Client: The target is DNA-directed RNA polymerase subunit Rpo5 from Thermoproteaceae.

Target sequence: MSSGGRRRKTEERFRRILEHEYMPKAEIVPKEEVKEILRQLNAKVFQLPWIRASDPLARAIGAKPGNVIRIIRKSDTAGEFVTYRFVVPG

Starting antibody Fv, numbered sequentially along each chain: VH: EVQLVQSGAEVKKPGSSVKVSCKASGGSLGFNEISWVRQAPGQGLEWMGGILAVLDLTNYAQKFQGRVTITADESTSTAYMELSSLRSEDTAVYYCARADILGDPDLLDSWGQGTLVTVSS VL: NFMLTQPHSVSESPGKTVTISCTRSSGSIRSDDVYWYQQRPGSAPTTVIYRDDQRPSGVPDRFSGSIDSSSNSASLTISGLKTEDEADYYCQSIDDTLDVDVFGGGTKLTVL

Consultant: All structures and effects of substitutions here are inferred from computer predictions, not measured.

Client: What does heavy P105L do? The proline, in CDR-H3, rests against target F46.

Consultant: Predicted affinity falls sharply, and no reliable pose emerges. Proline may both fit the aromatic ring and hold the loop in shape.

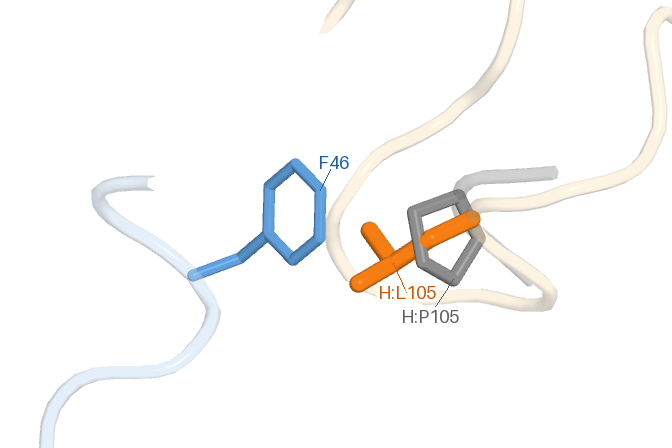
Heavy P105L beside target F46, with the old side chain gray, the new one orange and the target blue. Throughout, dashed lines are the polar contacts of just the one model drawn; the text goes by what most predictions agree on, which may be fewer bonds.

Client: How about heavy L29I with T58D? Heavy L29 has no stable contact, while T58 in CDR-H2 makes a backbone hydrogen bond to target K35.

Consultant: Predicted affinity rises, making this the running best. The pose shifts, heavy D58 keeps the hydrogen bond and adds a salt bridge to K35, and heavy D56 pairs with target K31. Matching these lysines with acids probably helps, though neither substitution is isolated.

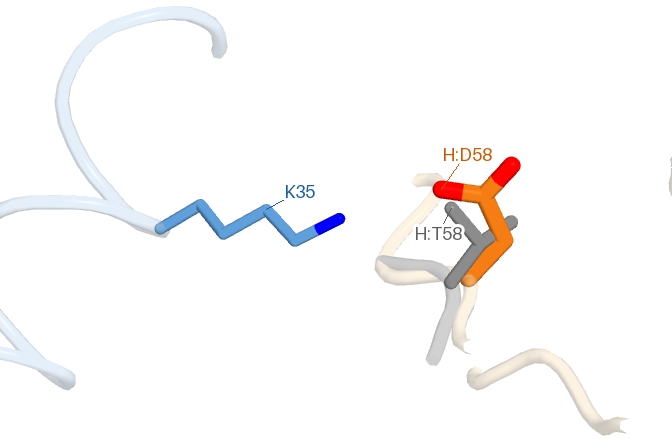
Heavy T58D with target K35.

Client: And heavy L55R with P105R? Heavy L55 now touches target V34, V45 and G66, and the proline meets F46.

Consultant: The pair is predicted to impair binding severely, leaving no dependable pose. Both sites are largely nonpolar and probably accommodate charge poorly.

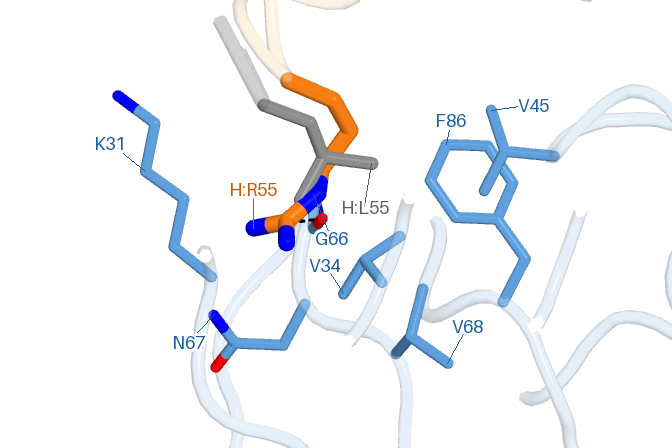
Heavy L55R near target V34, V45 and G66.

Client: What about heavy D58E, I101L and P105V? The aspartate pairs with target K35, the isoleucine contacts F46 and F86, and the proline shares F46.

Consultant: Predicted affinity falls steeply, and the antibody cannot be placed with confidence. Charge and hydrophobicity are preserved, so shape may matter, but the blame cannot be divided.

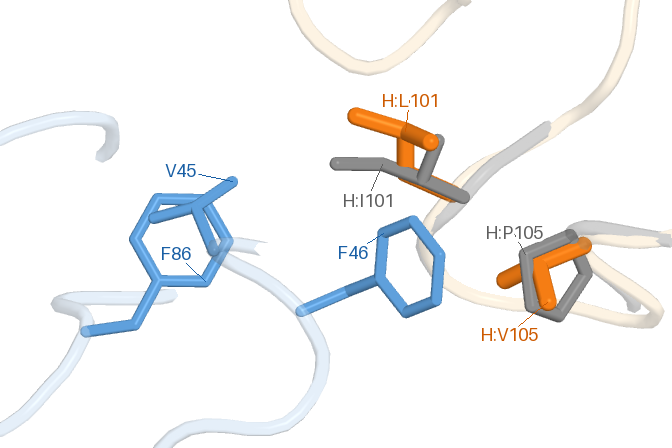
Heavy I101L and P105V with target V45, F46 and F86.

Client: Heavy L102 lies against target W50, V88 and P89. What happens with L102K?

Consultant: It is predicted to impair binding greatly. No convincing complex forms, plausibly because lysine brings a charge into a hydrophobic patch.

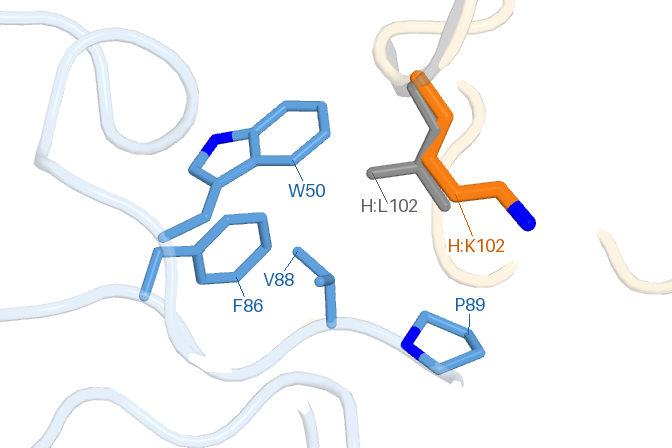
Heavy L102K with target W50, V88 and P89.

Client: And heavy D56E with P105K? The original residues contact target K31 and F46, respectively.

Consultant: Predicted affinity falls far below the running best, with the pose uncertain. Losing the proline again could explain it, although the longer acid may contribute.

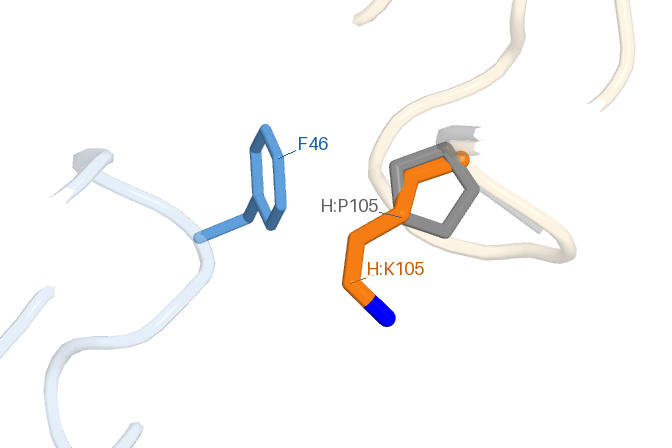
Heavy P105K beside target F46.

Client: What of heavy F31L with L102F? The CDR-H1 phenylalanine covers target P65, G66, F86 and P89, and the leucine meets W50, V88 and P89.

Consultant: This exchange is predicted to impair binding badly, and it gives no trustworthy pose. Leucine may underfill one site, or phenylalanine crowd the other.

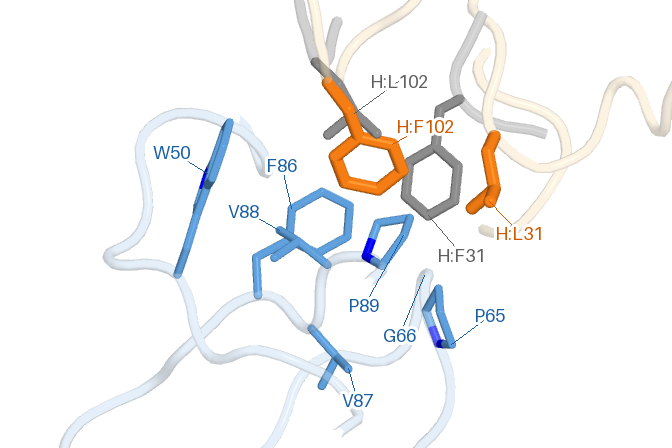
Heavy F31L and L102F near target W50, P65, F86 and P89.

Client: How do heavy L55W, L57F and P105Y fare? The first leucine touches target V34, V45 and G66, the second V34 and K35, and the proline F46.

Consultant: There is a large fall in predicted affinity. Without a settled pose, I can only suspect crowding by the rings or loss of the proline.

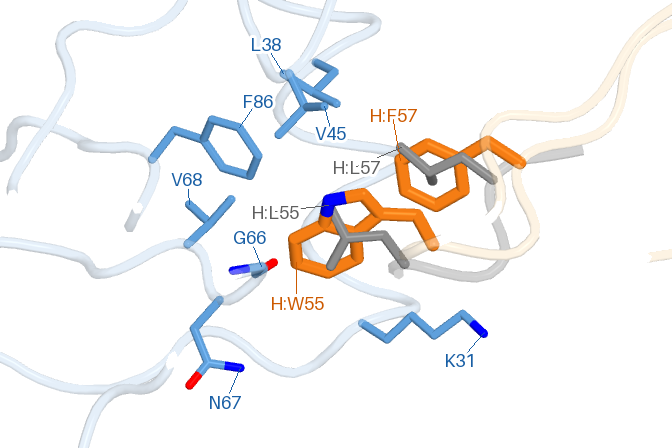
Heavy L55W and L57F near target K31, L38 and V45.

Client: What about light D101V? That CDR-L3 aspartate has no consistent target contact.

Consultant: It is predicted to improve binding and joins the running best. The valine makes no steady contact either, but heavy I101, L102 and G103 gain backbone hydrogen bonds to target R7. The effect seems indirect, perhaps through the positioning of CDR-H3.

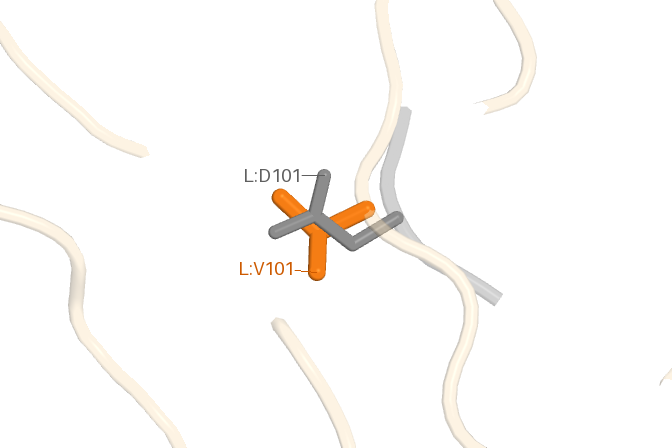
Light D101V, with no target residue close enough to draw.

Client: And heavy G30S with D104H? The glycine has no regular partner, while the aspartate touches target G4.

Consultant: Predicted affinity rises, so both carry forward. Neither new residue holds a target contact. Heavy V54 gains a backbone hydrogen bond to target K31 and heavy L57 meets target V34, while the R7 bonds disappear. This trade does not clearly explain the gain.

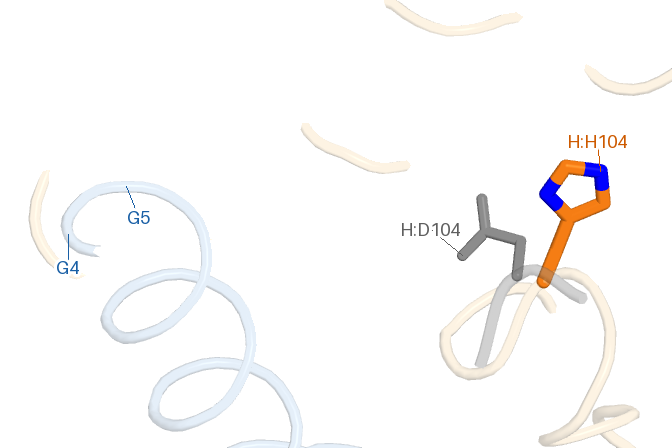
Heavy D104H with target G4 and G5.

Client: What does heavy L55Y do alone? The leucine currently sits against target V34 and V45.

Consultant: Predicted affinity falls heavily. Tyrosine keeps those contacts, reaches target K31, and makes hydrogen bonds involving backbone with K35 and G66. Target K44 also gains contacts with heavy E33 and light D99. However, heavy V54 leaves target G66, heavy L57 leaves V34, and heavy D58 loses its backbone bond to K35. The larger ring may unseat its CDR-H2 neighbours.

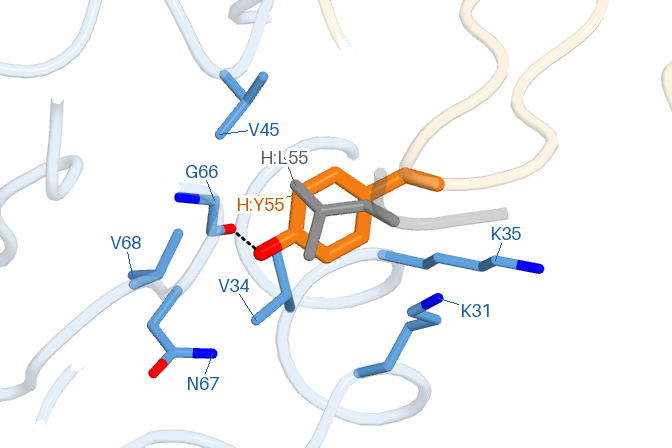
Heavy L55Y among target K31, V34, K35, V45 and G66.

Client: Suppose heavy L55Y comes with heavy D58A and light D99Q? The leucine contacts target V34 and V45, and the acids form salt bridges with K35 and K44, respectively.

Consultant: Predicted affinity is about unchanged, and the running best stays. In a shifted pose, tyrosine makes similar contacts and alanine makes no steady ones. Light Q99 hydrogen-bonds to target R6, Q47 and the N42 backbone, while light D96 and T97 add bonds nearby. Together, the extra substitutions apparently offset tyrosine's cost, perhaps by letting the antibody resettle.

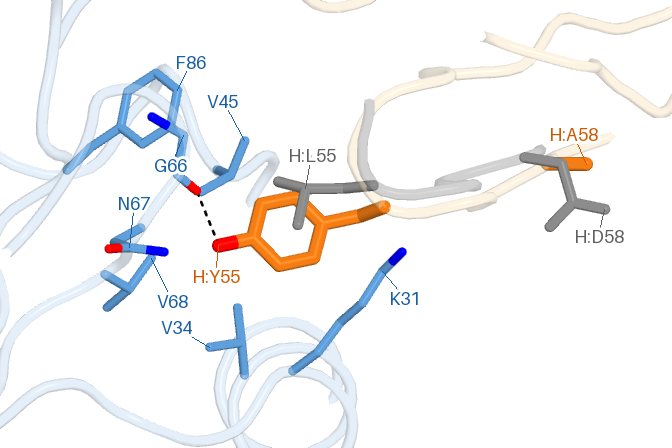
Heavy L55Y and D58A near target K31, V34, V45 and G66.

Client: How about heavy L57Y with I101Y? The leucine touches target V34 and K35, the isoleucine F46 and F86.

Consultant: This mutant is predicted to impair binding strongly and has no clear pose. Either tyrosine could be too bulky for its site.

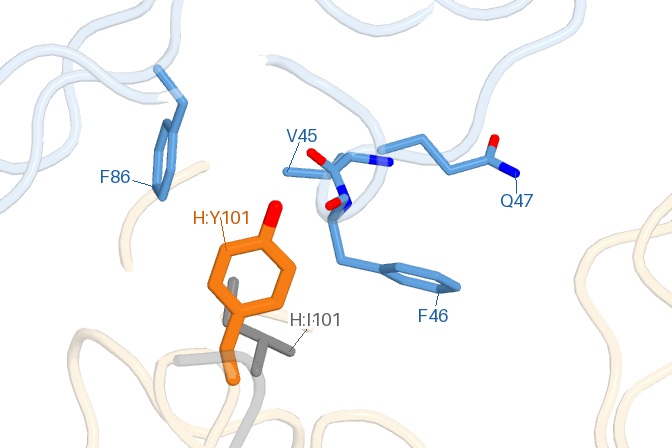
Heavy I101Y near target F46 and F86.

Client: And heavy L55W, I101M and L102I? In order, the old residues meet target V34 and V45; F46 and F86; and W50, V88 and P89.

Consultant: Predicted affinity falls a long way, and the placement is unresolved. All three remain hydrophobic, suggesting that size and branching matter too.

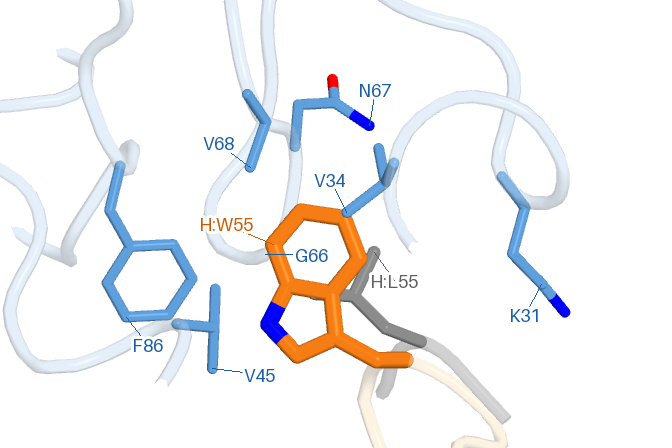
Heavy L55W near target V34, V45 and G66.

Client: What about heavy E33I, L57I and H104D? Only the leucine has steady contacts, with target V34 and K35.

Consultant: These are predicted to improve binding and give a new running best. The pose shifts, with heavy I33 just grazing target F46 and heavy I57 brushing L38. The restored heavy D104 has no stable partner. Light D99 settles against target K44, and heavy D58 loses its backbone bond to K35. Removing a charge near F46 may help, but such light contacts leave the cause open.

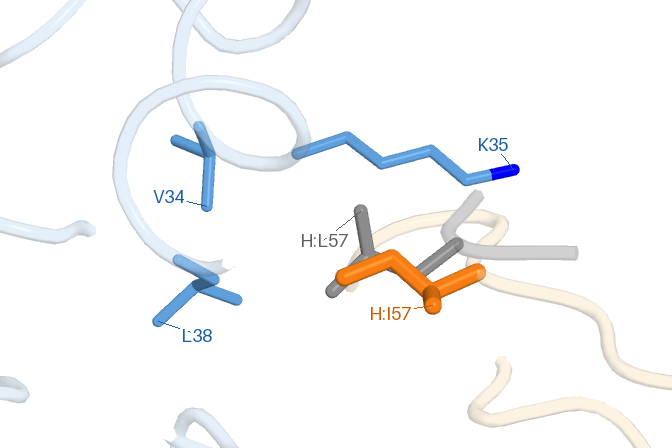
Heavy L57I with target V34, K35 and L38.

Client: And light D32N with I94T? Neither original residue, in CDR-L1 or CDR-L3, steadily touches the target.

Consultant: Predicted affinity holds roughly level, so neither is kept. The replacements also lack steady contacts, which probably explains the indifference.

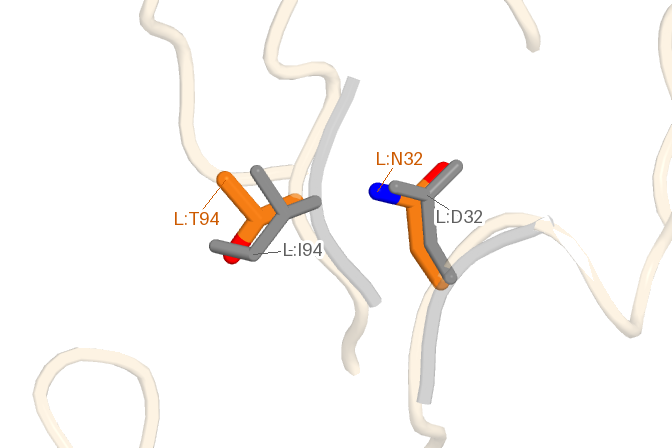
Light D32N and I94T, with no target residue near enough to show.

Client: Which design is best overall?

Consultant: The mutant carrying heavy L29I, G30S, E33I, L57I and T58D with light D101V. Its predicted affinity is far above the start's, and its interface is modelled with confidence.

Its sequence: VH: EVQLVQSGAEVKKPGSSVKVSCKASGGSISFNIISWVRQAPGQGLEWMGGILAVLDIDNYAQKFQGRVTITADESTSTAYMELSSLRSEDTAVYYCARADILGDPDLLDSWGQGTLVTVSS VL: NFMLTQPHSVSESPGKTVTISCTRSSGSIRSDDVYWYQQRPGSAPTTVIYRDDQRPSGVPDRFSGSIDSSSNSASLTISGLKTEDEADYYCQSIDDTLDVVVFGGGTKLTVL

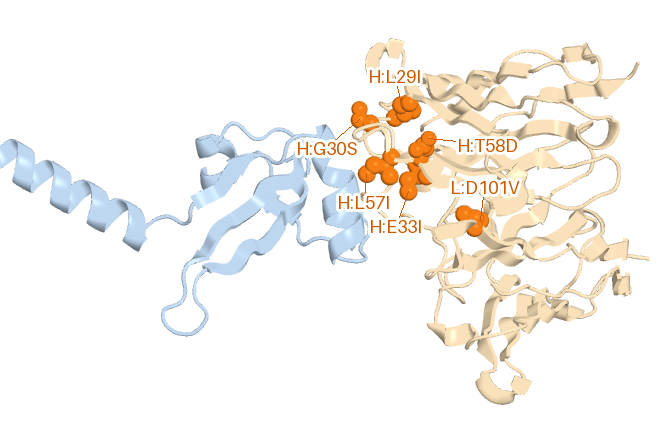
The final complex, with the target pale blue, the binder pale orange and side chains that differ from the start as orange spheres.

Client: What does this target want from a binder?

Consultant: The predictions favor a closely fitted hydrophobic core. That means phenylalanine at heavy 31 over target P65, G66, F86 and P89, and leucine at heavy 55 against V34 and V45. In CDR-H3, it means isoleucine at heavy 101 on target F46 and F86, leucine at 102 on W50, V88 and P89, and proline at 105 on F46.

Around that core, they favor acids facing lysines: heavy D56 and D58 pair with target K31 and K35, and light D99 lies against K44. Heavy V54 adds a backbone bond to target K31 and touches G66. Away from direct contact, valine is preferred to aspartate at light 101.

They disfavor charges or larger rings in the core and replacement of heavy P105, although tyrosine at heavy 55 is tolerated in one combination. Even conservative core substitutions deserve caution, but these appear only in groups, so their individual costs remain unknown.